The surface this nanobody covers is a stretch of beta strands with exposed aromatic side chains, bordered by a tryptophan-bearing loop and a short helix. It belongs to a DUF1905 domain-containing protein from Actinomycetes.

Target sequence: MDGDIGAGDTEFVFAGRVVEWRGPAPYYFVPVPDEESADIAAVAALATYGWGVIPVRARIGGTAFETSLFPKDGGYLLPLKNAVRKPEELAAGDDVRVEMEVLLRRP

Starting nanobody (VHH): QLQLVESGGGLVQAGGSLRLSCTASGSGEVMGWFRQGPGKEREFVAVIYVIFGDTYYVDSVKGRFTISRDNAKNTLYLQMNSLKSEDTAVYYCAALVFLDFSNEEYWGKGTRVTVSS

Modelled complex:
């Protein structure tokens, strides 16, 4: 626990739109909006400790999960694995509400 | 479980080069190199975000180190050029695997790099 982090600095609720990244197989993400991305960047050093990705606990609808945000193009992307995407019937283009907490690492 | 085995460490003079290799039994969504110098905490050196191919480096190695991956061999590389005494450390290959509901970190046992003046 770090005394520099106030209540709510690591907890976020936002809306986003599911996007698809094409490769040999598709991957799905929710871009984090710019305002939330800036707030996440402010605590990133306390959370990531070296990977550059930001560990999070998230919930979409009835499905809770842990994953990490990817930094991309000055912001962050929340990956959606099939085990999250399918129960919530998410497809590219869908709008979703995300509840999310950045997981801090001990120094 | 994912296994990572580093090789290529050794003694090298300042200004010299080394290439580290990491043979992996599989892949993670993020793969990278970390290092721990004498009396210091383990620190990030370089990562590759496998899905995107993007690479990121700690500022102190930018322009000198290059991370790369050979998908066919499941091998991660770190080309280290223009080595400095402060690069002396044990270098760890590492992977972050995104499971359905969690993340898992996997670490190699490390390979020692010593840069002499």
């Amino acid at each position: 626990m770090d005394g520099d982090i106030g209540a709510g600095d690591t907890e976020f609720v936002f809306a986003g739109r599911v996007v698809e990244w094409r490769g040999p197989a598709p991957y799905y993400f929710v871009p984090v909006p710019d305002e939330e991305s800036a707030d996440i960047a402010a605590v990133a050093a306390l959370a990531t400790y070296g990977w550059g990705v930001i560990p999070v606990r998230a919930r979409i609808g009835g499905t809770a999960f842990e994953t990490s945000l990817f930094p991309k193009d000055g912001g962050y992307l929340l990956p959606l694995k099939n085990a999250v995407r399918k129960p919530e019937e998410l497809a590219a283009g869908d709008d979703v509400r995300v509840e999310m907490e950045v997981l801090l690492r001990r120094p | 479980q994912l296994q990572l085995v580093e090789s290529g460490g050794g003694l090298v003079q300042a200004g010299g080069s080394l290439r580290l290799s990491c043979t992996a039994s599989g892949s993670g969504e993020v793969m990278g190199w970390f290092r721990q110098g004498p009396g210091k905490e383990r620190e990030f050196v370089a990562v590759i975000y496998v899905i995107f191919g993007d690479t990121y480096y700690v500022d102190s190695v930018k322009g000198r180190f290059t991370i790369s991956r050979d998908n066919a061999k499941n091998t991660l590389y770190l080309q280290m050029n223009s080595l400095k005494s402060e690069d002396t450390a044990v270098y760890y290959c590492a992977a972050l695997v995104f499971l359905d509901f969690s993340n898992e970190e996997y670490w190699g046992k490390g390979t020692r790099v010593t840069v002499s003046s």

Every structure here, and every gain, loss or tie, is a computational estimate rather than a measurement. Numbering runs sequentially along each chain, with no antibody scheme, and all replacements are in the binder.

At the start, binder Val30, Phe34, Ala94, Leu96, Glu105 and Trp107 surround target Trp51. Binder Tyr49, Ile51, Phe52 and Phe98 gather around target Phe70, and binder Asp54 pairs with target Lys72.

## Round 1: Phe52Ser and Leu96Val

The prediction for Phe52Ser with Leu96Val is strongly affinity-reducing. Binder Phe52 lies against target Trp21, Phe29, Phe70, Lys72 and Leu77, and binder Leu96 against target Trp51. The variant cannot be placed reliably, so its contacts are unknown. Both replacements remove nonpolar surface, and either could be responsible. The starting design remains the current lead.

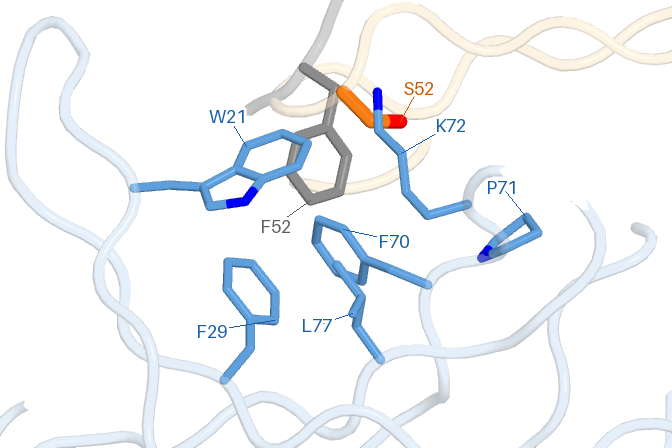
Phe52Ser near target Trp21, Phe29 and Phe70, with the old side chain gray, the new one orange and target residues blue. Each close-up shows one of several predicted models, with close polar atoms joined by dashes; a bond that most other predictions lack is treated as absent in the text.

## Round 2: Phe101Leu

If Phe101Leu is tested, it is expected to come out level with the current lead. Binder Phe101 only grazes target Glu66, whereas leucine settles against target Phe65 and Ala83 and makes a backbone-to-backbone hydrogen bond with Glu66. The added contacts bring no clear predicted benefit, and the replacement is not kept.

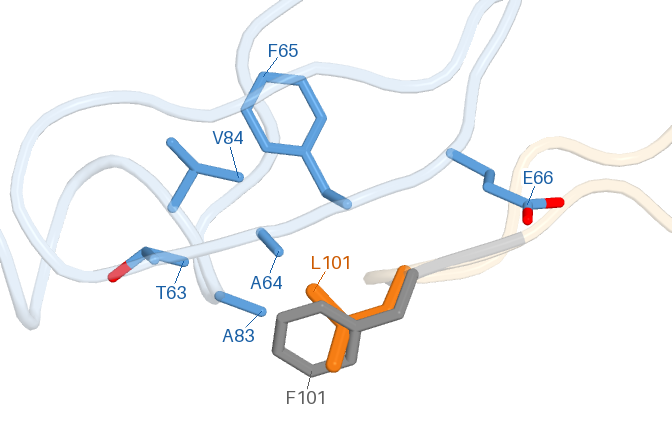
Phe101Leu with target Phe65, Glu66 and Ala83.

## Round 3: Phe52Ile and Ser102Arg

Modeled together, Phe52Ile and Ser102Arg appear to leave binding about the same. Binder Ile52 still meets target Trp21, Phe29 and Phe70, though it gives up Lys72 and Leu77. Binder Arg102, like the serine, just brushes target Glu66. Covering the aromatic patch may therefore be the main job of position 52, and a branched aliphatic side chain seems able to do it. Neither replacement is carried forward.

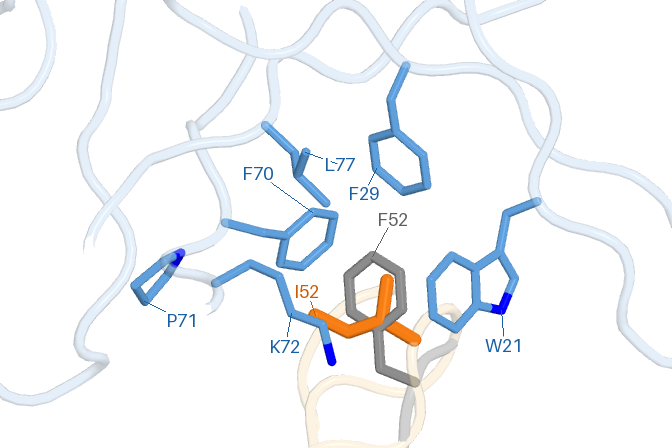
Phe52Ile with target Trp21, Phe29, Phe70, Lys72 and Leu77.

## Round 4: Glu29Asp and Phe98Asp

Glu29Asp with Phe98Asp is predicted to reduce affinity. Binder Glu29 rests on target Phe70, and binder Phe98 on target Ser68 and Phe70. Afterward, Asp29 has no stable partner and Asp98 hardly reaches target Lys81. Binder Leu99 picks up target Phe70, while binder Glu105 stops lying against target Trp51. Trading a ring for a charge beside an aromatic surface is plausibly costly, but the two effects are not separated. The pair is dropped.

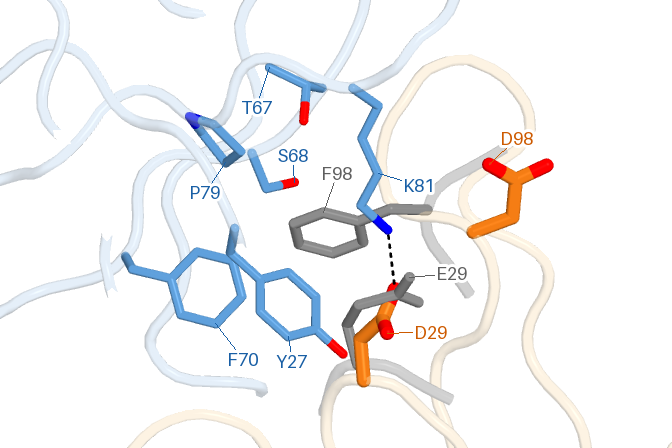
Phe98Asp and Glu29Asp with target Ser68, Phe70 and Lys81.

## Round 5: Val30Gln

Val30Gln is expected to fall far behind the current lead. Binder Val30 is part of the wall around target Trp51, and with glutamine there is no trustworthy arrangement of the complex to inspect. A longer, polar side chain probably fits poorly so close to the indole ring. Valine stays.

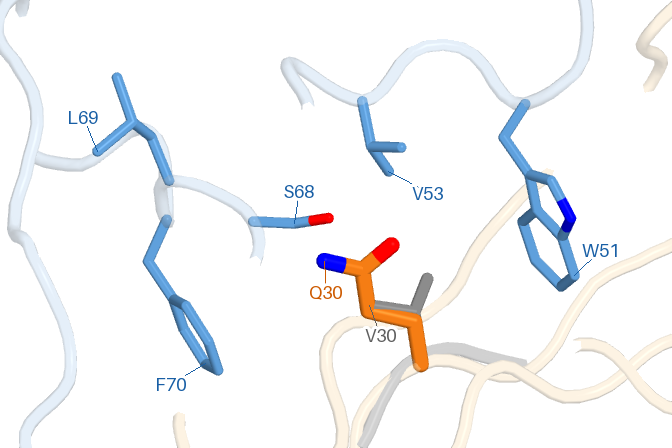
Val30Gln with target Trp51, Val53 and Phe70.

## Round 6: Ile51Val and Tyr56Phe

Here the model carries Ile51Val and Tyr56Phe, and predicted binding is essentially unaffected. Binder Val51 keeps the backbone hydrogen bond to target Trp21 and the contacts with Trp21, Tyr27 and Phe29, losing only Phe70. Binder Tyr56 has just a glancing contact with target Pro71, and Phe56 has nothing persistent. Both trims seem to spare what matters, and neither is adopted.

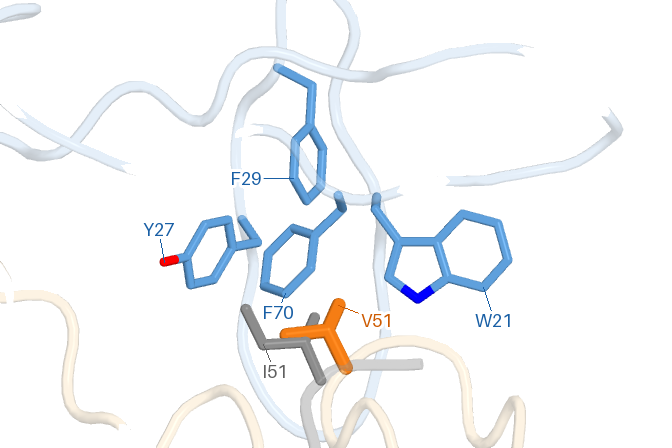
Ile51Val with target Trp21, Tyr27, Phe29 and Phe70.

## Round 7: Phe98Trp

The computed verdict on Phe98Trp is lower affinity. Tryptophan retains target Ser68 and Phe70 and also reaches Val53. Elsewhere, however, binder Phe34 loses target Gly50, binder Tyr49 loses target Phe70, and binder Asn103 loses its hydrogen bond to target Ser68. The larger ring seems to make room at its neighbors' expense, so phenylalanine stays.

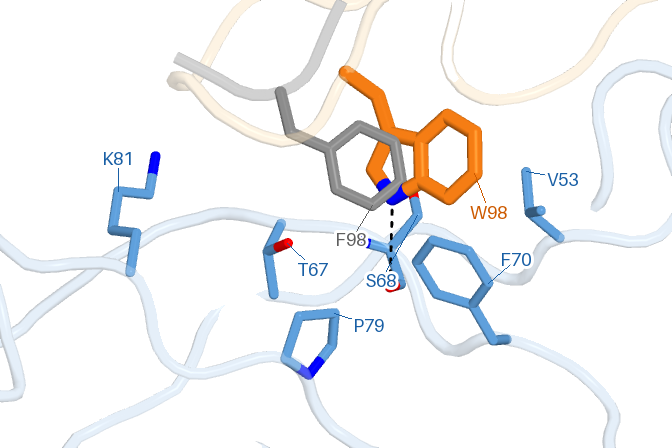
Phe98Trp with target Val53, Ser68 and Phe70.

## Round 8: Phe101Gly and Asn103Val

In a test, Phe101Gly with Asn103Val is predicted to come out ahead of the current lead. Binder Gly101 skims target Glu66 much as phenylalanine does. Binder Asn103 hydrogen-bonds to target Ser68 and the backbone of Thr67, whereas valine simply leans on Thr67. Binder Asp100 gains hydrogen bonds to the backbone of target Asn82 and Ala83, and binder Phe34 loses target Gly50.

Interface hydrogen bonds must repay the cost of shedding water, so the asparagine's may be worth little. Glycine may also free the loop to reach the helix. Neither replacement can take the credit alone, and both enter the current lead.

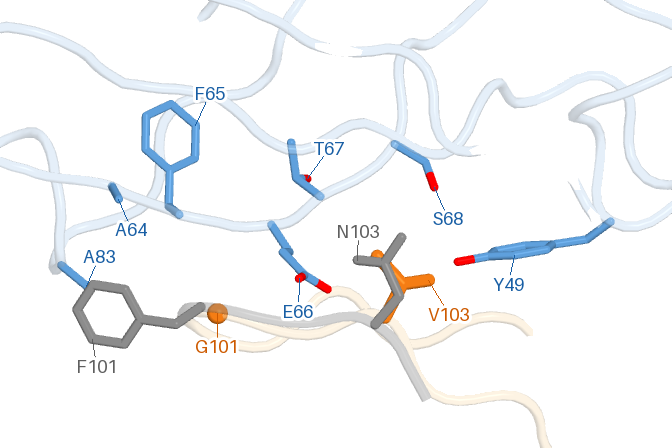
Asn103Val and Phe101Gly with target Glu66, Thr67, Ser68 and Ala83.

## Round 9: Asp54Phe

As modeled, Asp54Phe appears to impair binding severely. Binder Asp54 lies along target Lys72 and forms a salt bridge with it. Phenylalanine meets target Phe70 instead, and binder Ile51 loses target Phe29. The likely cost is a broken charge pair plus crowding of a patch that is already covered. Aspartate is retained.

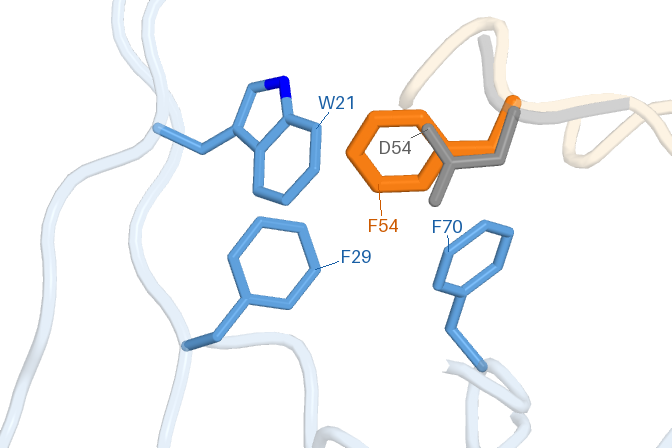
Asp54Phe with target Trp21, Phe29 and Phe70, the old binder overlaid on the new pose.

## Round 10: Tyr49Asn and Asp100Met

For Tyr49Asn with Asp100Met, the prediction is a large loss of affinity. Binder Tyr49 hydrogen-bonds to the backbone of target Trp51 and touches Phe70 and Pro71, while binder Asp100 engages the backbone of target Asn82 and Ala83. The variant's placement is too uncertain to read. Asparagine lacks tyrosine's reach and methionine lacks a carboxylate, so either could do the damage. Both are discarded.

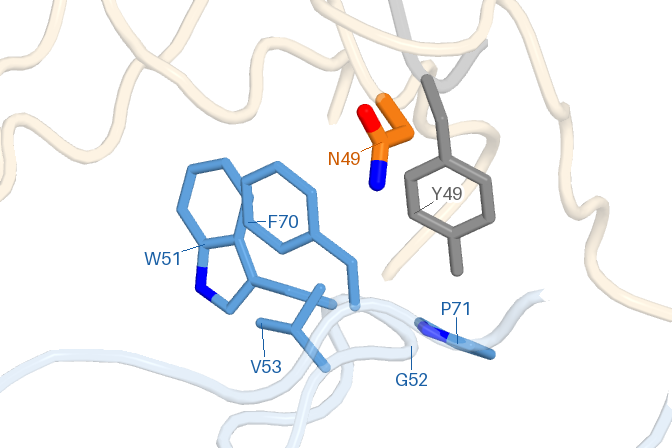
Tyr49Asn with target Trp51, Phe70 and Pro71.

## Round 11: Gly101Leu

Gly101Leu is expected to finish ahead of the current lead. Where glycine scarcely meets target Glu66, leucine forms a main-chain hydrogen bond with it and nestles against target Phe65 and Ala83. Binder Ser102 also pairs with that glutamate's backbone. Binder Asp100 trades its helix hydrogen bonds for contact with target Lys81, and binder Glu29 leaves target Phe70.

Leucine probably helps by adding nonpolar contact and steadying the loop along the strand. Its tie in round 2 is a different comparison, against phenylalanine and with binder Asn103 present. This time it is kept.

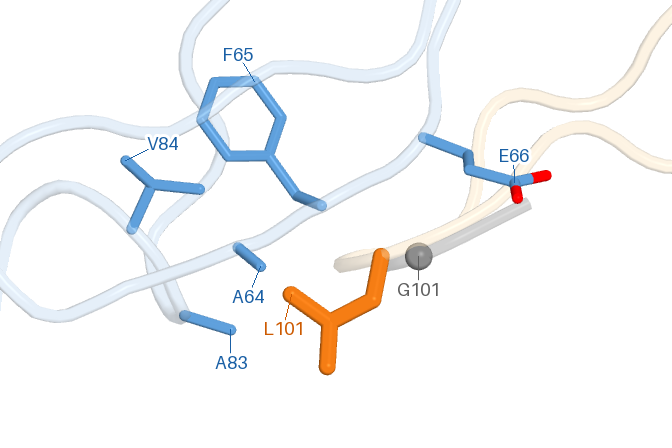
Gly101Leu with target Phe65, Glu66 and Ala83.

## Round 12: Ile51Pro and Asp100Glu

The modeled pair Ile51Pro and Asp100Glu appears to enhance binding. Binder Pro51 no longer rests against target Trp21, but keeps the backbone hydrogen bond to it and still covers Tyr27, Phe29 and Phe70. Binder Glu100 gives up target Lys81, stays on Ala83 and restores the hydrogen bonds to the backbone of Asn82 and Ala83.

Glutamate's extra methylene may let it reach the helix while binder Leu101 stays seated, and proline may stiffen its own loop. Their shares are unknown, and both join the current lead.

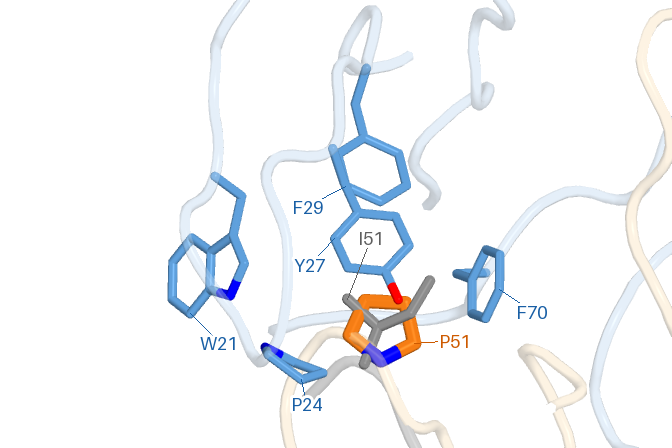
Ile51Pro with target Trp21, Tyr27, Phe29 and Phe70.

## Round 13: Glu29Asp and Phe98Asp

On this background, Glu29Asp with Phe98Asp is computed to be strongly affinity-reducing. Binder Phe98 now contacts target Ser68, Phe70 and Pro79, and its backbone hydrogen-bonds to Lys81. Aspartate exchanges these for a hydrogen bond to target Thr67 and contact with Thr67 and Lys81. Binder Glu105 gains a hydrogen bond to target Trp51, and binder Phe44 loses target Gly50. Either acid at binder position 29 forms a salt bridge with target Lys81, so the missing ring is the likelier cause, though unproven. The pair is rejected.

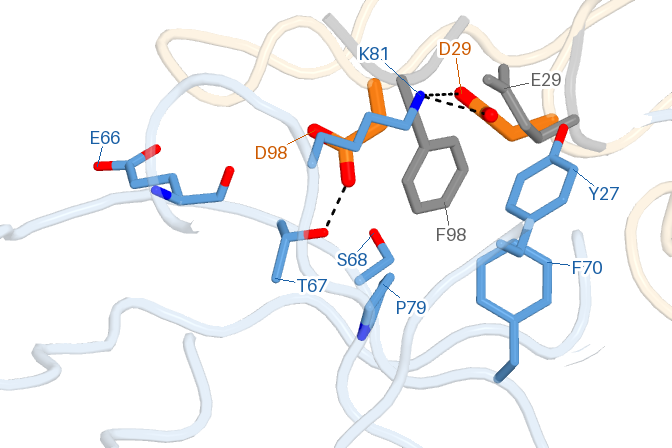
Phe98Asp and Glu29Asp with target Thr67, Phe70, Pro79 and Lys81.

## Round 14: Glu29Asp and Tyr49Arg

Glu29Asp with Tyr49Arg should, by prediction, run level with the current lead. Binder Asp29 keeps the salt bridge to target Lys81 and adds a hydrogen bond and contact with Tyr27. Binder Arg49 spans target Val53, Phe70 and Pro71 as tyrosine does, with its hydrogen bond moving from the backbone of target Trp51 to that of Gly52.

Binder Val30, Val47 and Tyr56 gain contacts with that same target loop. Against this, binder Phe52 loses target Phe70, binder Asp54 its salt bridge and binder Ser102 its backbone pairing. Gains and losses seem to cancel, and the current lead stands.

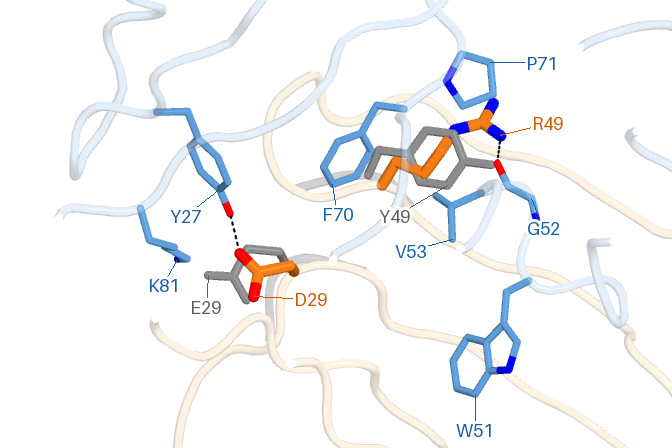
Tyr49Arg and Glu29Asp with target Tyr27, Gly52, Phe70 and Lys81.

## Round 15: Tyr49Trp and Val103Leu

With Tyr49Trp and Val103Leu, modeled binding is much weaker. Binder Trp49 touches target Phe29 and Phe70, but loses Val53, Pro71 and the hydrogen bond to the loop backbone. Binder Leu103 extends from target Thr67 to Ser68, and binder Glu105 and Trp107 gain interactions with target Trp51. The lost loop anchor or the extra bulk at either site could explain the drop. Neither replacement is kept.

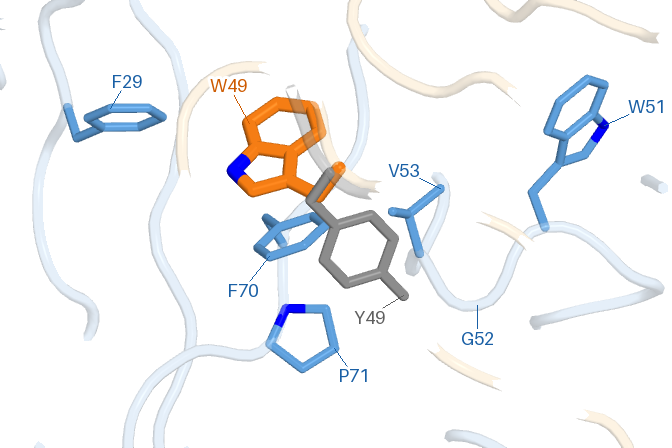
Tyr49Trp with target Phe29, Trp51, Phe70 and Pro71.

## Round 16: Val103His

The prediction for Val103His is sharply reduced affinity. Histidine keeps valine's contact with target Thr67 and adds a hydrogen bond to Ser68. Binder Glu29 regains target Phe70, and binder Glu105 hydrogen-bonds to target Trp51. These contacts do not explain the loss, although partly burying a larger polar ring might. Valine stays.

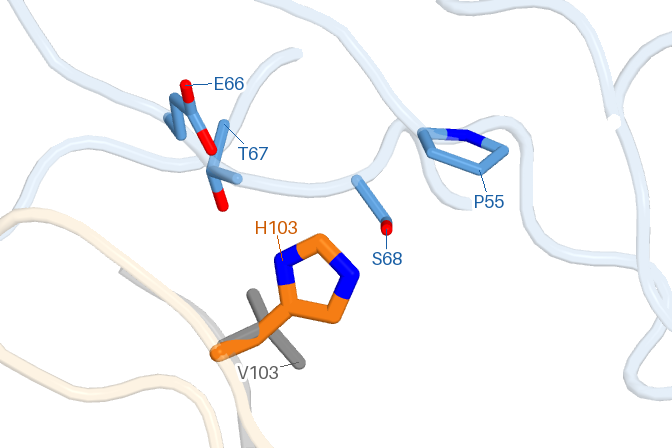
Val103His with target Glu66, Thr67 and Ser68.

## What this target wants

The best design overall comes from round 12. It differs from the start by Ile51Pro, Asp100Glu, Phe101Leu and Asn103Val, is predicted to bind far better, and has a confidently modeled interface.

Final sequence: QLQLVESGGGLVQAGGSLRLSCTASGSGEVMGWFRQGPGKEREFVAVIYVPFGDTYYVDSVKGRFTISRDNAKNTLYLQMNSLKSEDTAVYYCAALVFLELSVEEYWGKGTRVTVSS

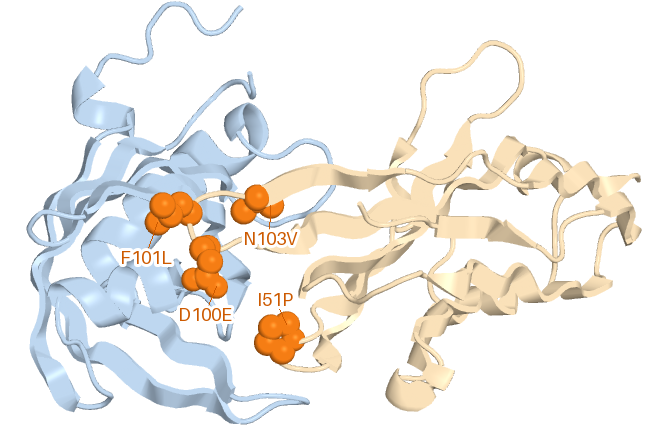
The final complex, with the target pale blue, the binder pale orange and side chains that differ from the start as orange spheres.

The predictions favor well-fitted nonpolar cover for the target's aromatics. Binder Val30, Phe34, Ala94 and Leu96 enclose target Trp51, while binder Pro51, Phe52 and Phe98 cover the patch formed by target Trp21, Tyr27, Phe29 and Phe70. Binder position 52 appears to accept isoleucine, but position 98 does best with phenylalanine among the residues tried.

Around this core, they favor a long side chain at binder position 49 that can hydrogen-bond to the target loop's backbone (tyrosine, or arginine alongside Asp29). Acids suit binder positions 29 and 54, facing target Lys81 and Lys72. Along the strand and helix, the preferred binder combination is Glu100, Leu101 and a compact Val103.

They argue against glutamine at binder position 30, phenylalanine at 54, tryptophan at 98 and histidine at 103. Serine at 52, aspartate at 98, and asparagine or tryptophan at 49 also look risky, though each appears only with a second replacement that may share the blame. Extra bulk deserves particular caution where it gains a new contact by displacing established ones.